Client: The target is the bacterial transcriptional repressor NrdR: MRCPFCRSDNDRVIDSRAGDDGASIRRRRECLSCKKRFTTYERFERQFLAVVKKDGEKEPFDRDKIKRGLAKACWKRPVTEDDIEGVITTLETELYGAYESELPSGVLGARLMELLRHLDQVAYVRFASVYREFKDVRDFVDELEPILAESYRSQQGTKSTQSEGAAAPSDLS

The starting minibinder is: SFLDDVRDWMIFLAIAARRGVSPADIFEAFLFQDPDDEETDRLWHRMQREMEAISRRRRAARQ

Consultant: All structures and binding changes here are computed predictions, not laboratory measurements.

Client: Binder M51, in helix 3, rests against target W75. Is it true that M51W would leave predicted binding unaffected?

Consultant: No, predicted binding drops. The mutant has no reliable placement, so contacts cannot explain why, though a second bulky ring may fit poorly beside W75.

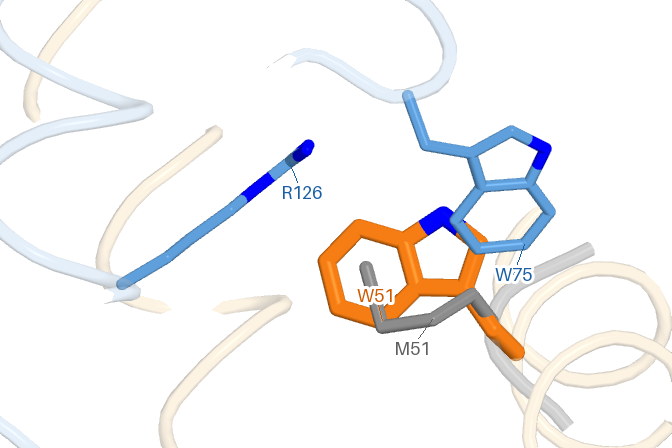
M51W near target W75 and R126, with the old side chain gray, the new one orange and target residues blue. Only one of the repeated predictions is pictured each time, with dashes for its possible hydrogen bonds; only those that persist from model to model count as bonds in the text.

Client: Binder L13, in helix 1, touches target F140. Is L13D harmful or helpful to the modelled complex?

Consultant: Very harmful. No convincing arrangement emerges, probably because burying a charged carboxylate against phenylalanine is costly.

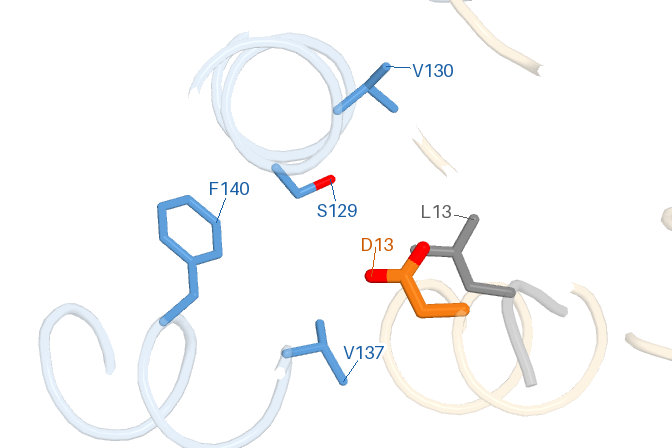
L13D near target S129, V130, V137 and F140.

Client: Binder D4 has no steady partner, L31 in helix 2 meets target I66, L112 and F127, and Q48 meets target W75. Would the D4N, L31I, Q48K mutant bind better or worse than the parent sequence, the best design so far?

Consultant: Far worse, by prediction, and its placement is uncertain. Isoleucine branches nearer the backbone and may fit leucine's hydrophobic niche badly, but no substitution is isolated.

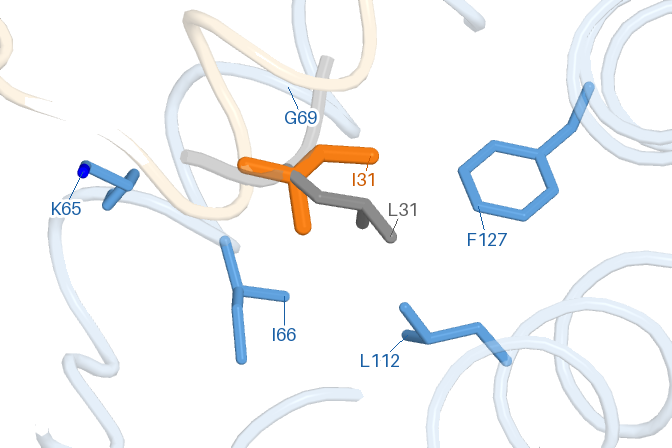
L31I near target I66, L112 and F127.

Client: Binder F27, in helix 2, lies against target F127, V130 and Y131. Would F27L leave binding unaffected?

Consultant: Essentially yes, in the prediction, so the parent sequence stays. Leucine keeps V130 and Y131 but loses F127. Binder P23 also loses target V130, and binder E28 its salt bridge to target K53. A smaller hydrophobic side chain apparently suffices.

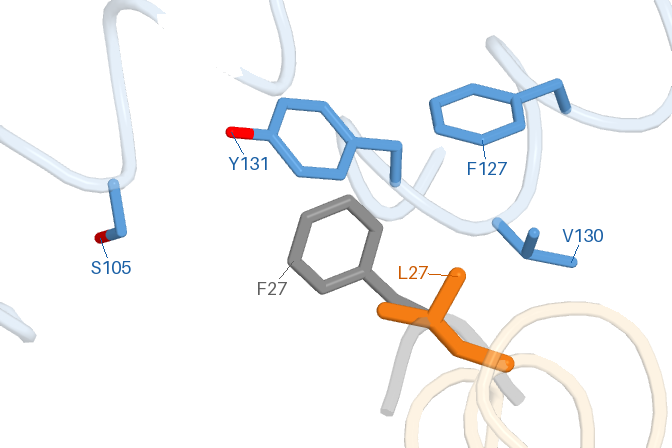
F27L near target F127, V130 and Y131.

Client: Binder S1 has no steady contact, while P23 in helix 2 touches target V130 and E133. Are S1I and P23N together harmful or helpful?

Consultant: Harmful, as modelled. I1 finds no partner. N23 keeps E133 and hydrogen-bonds to the target's F134 backbone but loses V130, while binder F2 loses target V125. Lost packing may outweigh the new bond, though either substitution could be responsible.

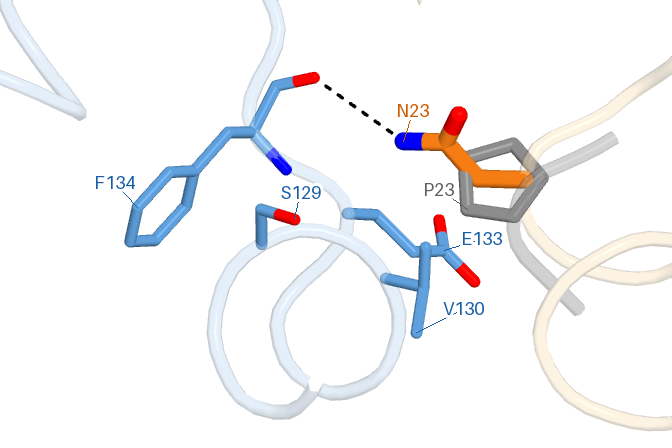
P23N near target V130, E133 and F134.

Client: Binder V6, in helix 1, contacts target V125 and L144, and F27 contacts target F127, V130 and Y131. Would V6S with F27L bind better or worse than the parent sequence?

Consultant: Predicted binding is far worse, with no dependable placement. Since F27L alone is neutral, V6S is the likely cause, perhaps because small, polar serine covers a hydrophobic patch poorly.

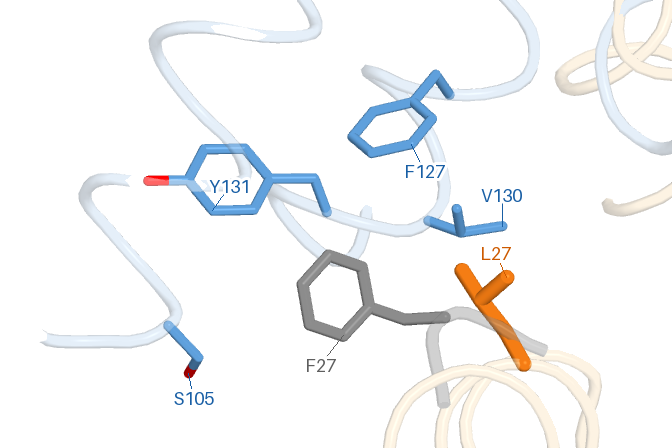
F27L overlaid on the parent's pose, near target F127, V130 and Y131.

Client: Binder F30, in helix 2, nestles against target K72, A73 and V130, and its backbone hydrogen-bonds to that of G69. Is it true that F30I would make no difference?

Consultant: No, computed binding falls sharply, and the mutant cannot be placed reliably. Shorter, branched isoleucine probably cannot fill the space of the flat ring.

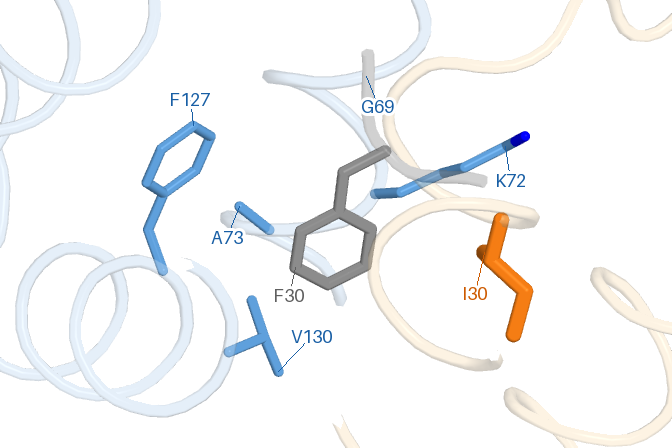
F30I overlaid on the parent's pose, near target G69, K72, A73 and V130.

Client: Binder loop residue Q33 hydrogen-bonds to target K72, and Q48 in helix 3 leans on target W75. Do Q33G and Q48R harm or help the complex?

Consultant: Neither; the prediction is roughly neutral, and they are not kept. G33 only grazes target K65, R48 retains W75, and binder F32 gains target L108. The hydrogen bond seems dispensable, or its loss is offset.

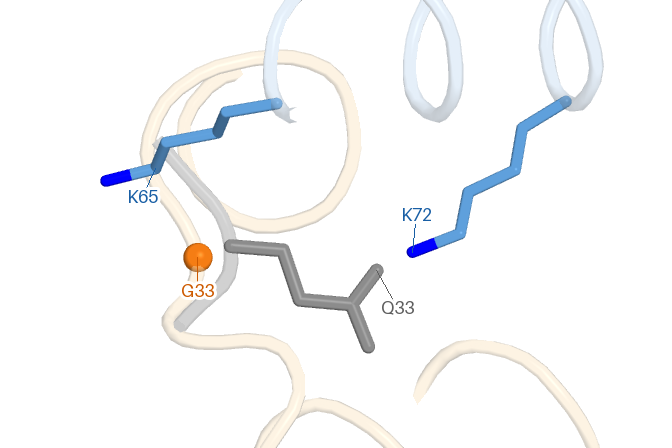
Q33G near target K65 and K72.

Client: Binder F27 meets target F127, V130 and Y131; F32 covers target strand residues V51, K53 and E59; and E52 touches target W75 and pairs with K76. Would F27I, F32L and E52D bind better or worse?

Consultant: Far worse than the parent sequence, in the prediction, with no clear binding position. All three side chains shrink and may lose their reach, but the blame cannot be divided.

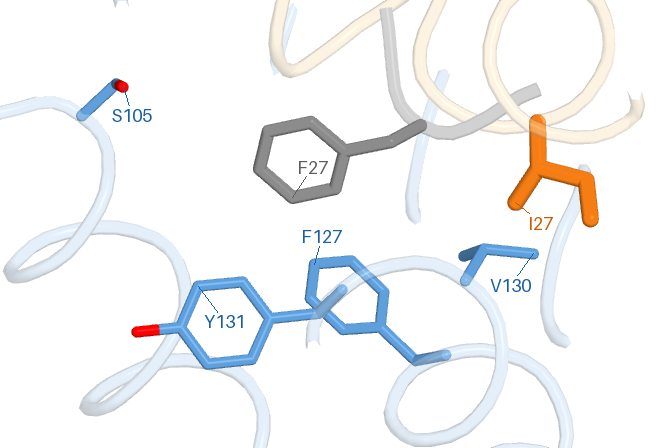
F27I overlaid on the parent's pose, near target F127, V130 and Y131.

Client: Binder A29, in helix 2, hydrogen-bonds through its backbone to target K72. Would A29I leave binding unchanged?

Consultant: No, predicted binding rises, and this mutant becomes the parent sequence. I29 only brushes K72, and binder F30 loses its backbone bond to target G69, so the contacts do not explain the gain.

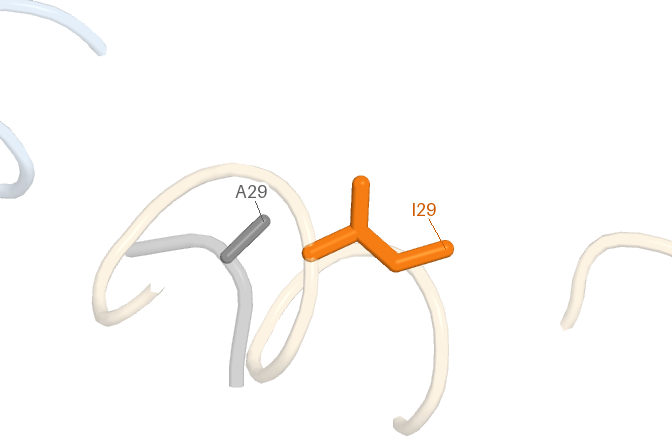
A29I, with no target residue close enough to be drawn.

Client: Binder F27 still meets target F127, V130 and Y131, while L31 now skims target K65 and F127. Is F27D with L31K harmful or helpful?

Consultant: Very harmful to the modelled complex. D27 keeps V130 but sits near the like charge of target E133, and K31 hardly reaches Y131. The binder shifts, and helix 1 loses contacts with target L144 and L148 while gaining S151. Charges probably suit this largely hydrophobic site poorly.

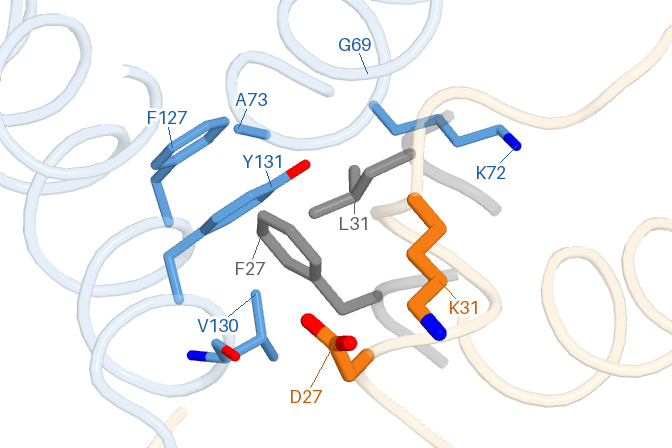
L31K and F27D near target F127, V130 and Y131.

Client: Binder V6 touches target V125 and L144, while H45 and R46 in helix 3 lack steady partners. Would V6Y, H45E and R46S bind better or worse than the parent sequence?

Consultant: Far better, by prediction, and all three carry forward. Y6 adds target V122, and the binder shifts: F27, F30 and F32 gain target G109, G69 and E59 respectively, while F2 loses target Q121, L144 and I147. Extra packing may help, as may a more negative helix 3 near the target's lysines, but none is isolated.

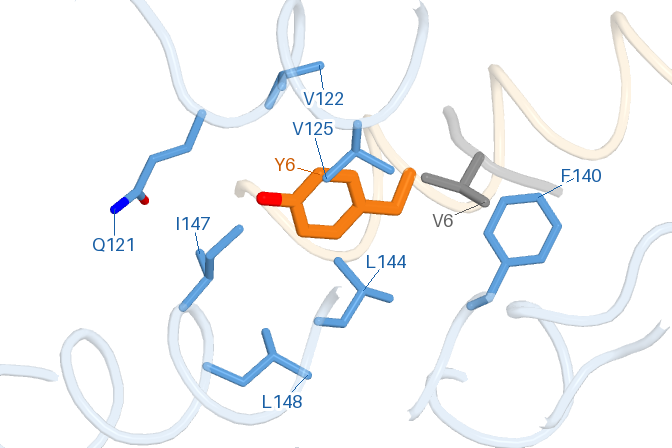
V6Y near target V122, V125 and L144.

Client: Binder F30 now contacts target G69, K72, A73, F127 and V130, and loop residue D34 forms a salt bridge with target K65. Is it true that F30Y and D34W would leave binding unaffected?

Consultant: No, expected binding drops steeply. Y30 keeps the same neighbours, W34 has no steady partner, and the binder shifts, parting its Y6 from target V122. The lost salt bridge, a poorly accommodated hydroxyl or both could account for it.

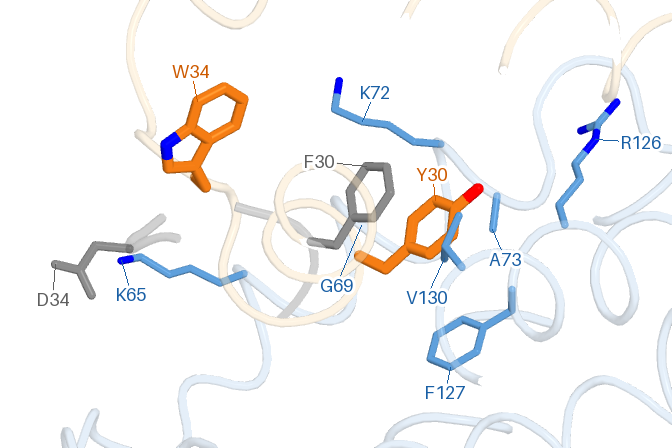
F30Y and D34W near target K65, G69, K72, A73, F127 and V130.

Client: Binder L13 touches target F140, P23 touches target V130 and E133, and D34 pairs with target K65. Are L13Q, P23I and D34Y harmful or helpful?

Consultant: Very harmful, as computed, leaving no trustworthy placement. Polarity at 13 and loss of the charge at 34 echo earlier setbacks, though any of the three could contribute.

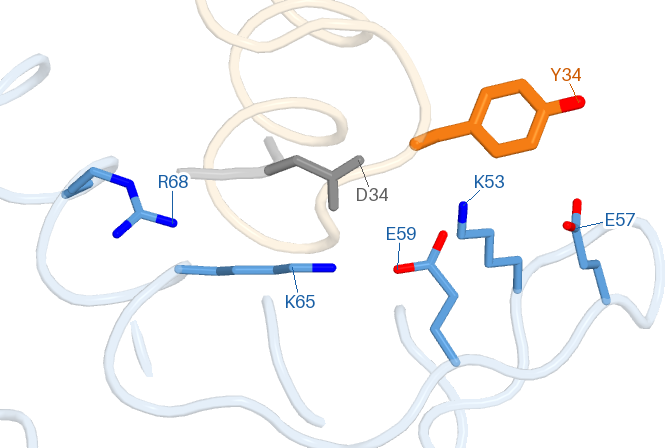
D34Y overlaid on the parent's pose, near target E59, K65 and R68.

Client: Binder Y6 lies against target V122, V125 and L144, and W44 in helix 3 against target K72. Would Y6V with W44Y bind better or worse than the parent sequence?

Consultant: Better, in the prediction, and both are kept. V6 holds V125 and L144, Y44 holds K72, and binder F2 regains target Q121, L144 and I147. Valine may leave F2 more room, or the smaller ring at 44 may fit better. Tyrosine at 6 is evidently unnecessary here, hinting that H45E or R46S contributes to the earlier gain.

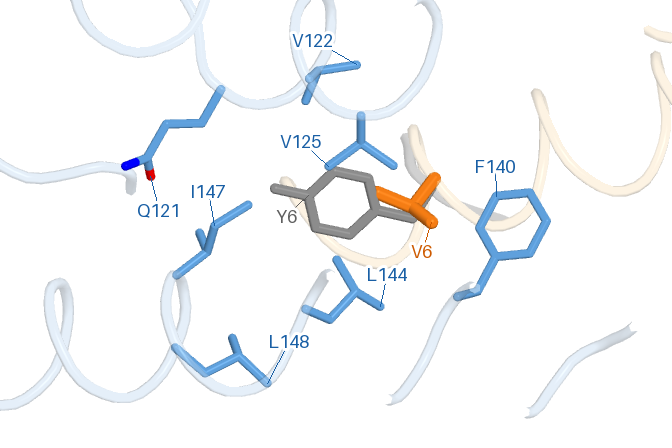
Y6V near target Q121, V122, V125, L144 and I147.

Client: Binder E52 rests on target W75 and forms a salt bridge with K76. Would E52I leave binding unaffected?

Consultant: Yes, predicted binding is essentially unchanged, so E52 stays. Isoleucine keeps W75 without the salt bridge, suggesting that this charge pair is dispensable.

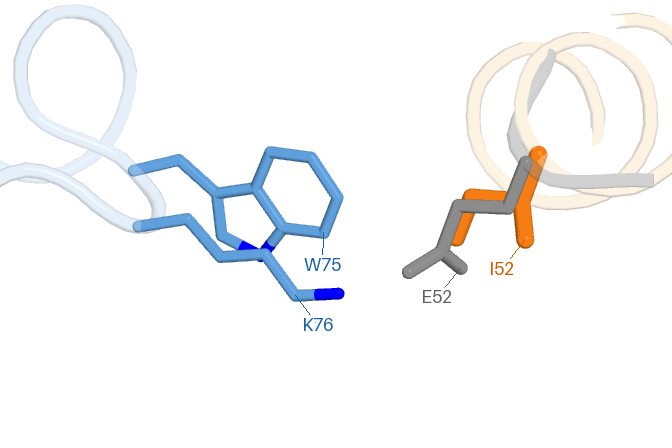
E52I near target W75 and K76.

Client: Binder P23 sits against target V130 and E133. Is P23H harmful or helpful?

Consultant: Neither; it is modelled as roughly neutral and is not kept. Histidine retains both contacts, touches target F134 and hydrogen-bonds to its backbone. As with asparagine, that bond brings no evident gain.

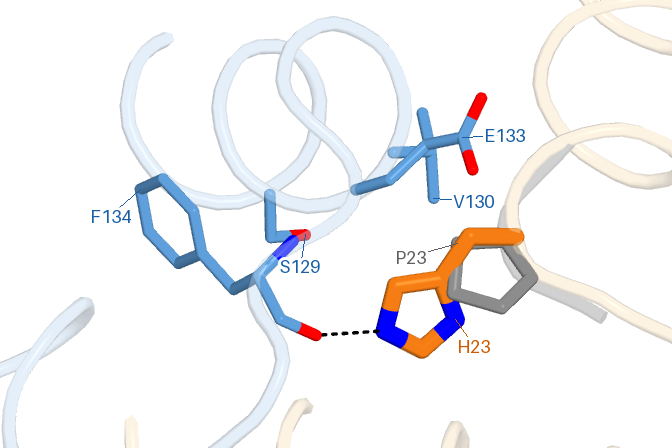
P23H near target V130, E133 and F134.

Client: Which design ranks best overall?

Consultant: The one carrying A29I, W44Y, H45E and R46S, with valine restored at 6. It is predicted to bind far better than the start, with a confidently modelled interface: SFLDDVRDWMIFLAIAARRGVSPADIFEIFLFQDPDDEETDRLYESMQREMEAISRRRRAARQ

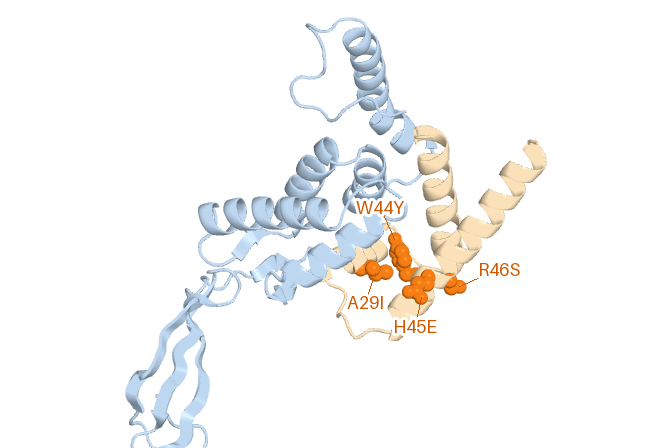
The final complex, with the target pale blue, the binder pale orange and side chains that differ from the start as orange spheres.

Client: What does this target want from a binder?

Consultant: The predictions favor hydrophobic faces on helices 1 and 2. Binder F2, V6, W9, M10 and L13 cover the target surface around V122, V125, F140 and L144. In helix 2, they favor phenylalanine at 30, phenylalanine or leucine at 27, and leucine at 31, around target F127 and V130. Isoleucine is preferred to alanine at 29, and binder F32 covers the target's strands.

Around that core, acidic binder residues D5, E28, D34 and D41 pair with target R77, K53, K65 and K72 respectively, though none is tested alone. Helix 3 fares best with Y44, E45 and S46, whose separate contributions are unknown, and it tolerates some change at 48 and 52.

The predictions disfavor aspartate at 13, isoleucine at 30 and tryptophan at 51. With less certainty, since these come from combined substitutions, they also argue against serine at 6, charges at 27 and 31, and aromatic replacements for D34.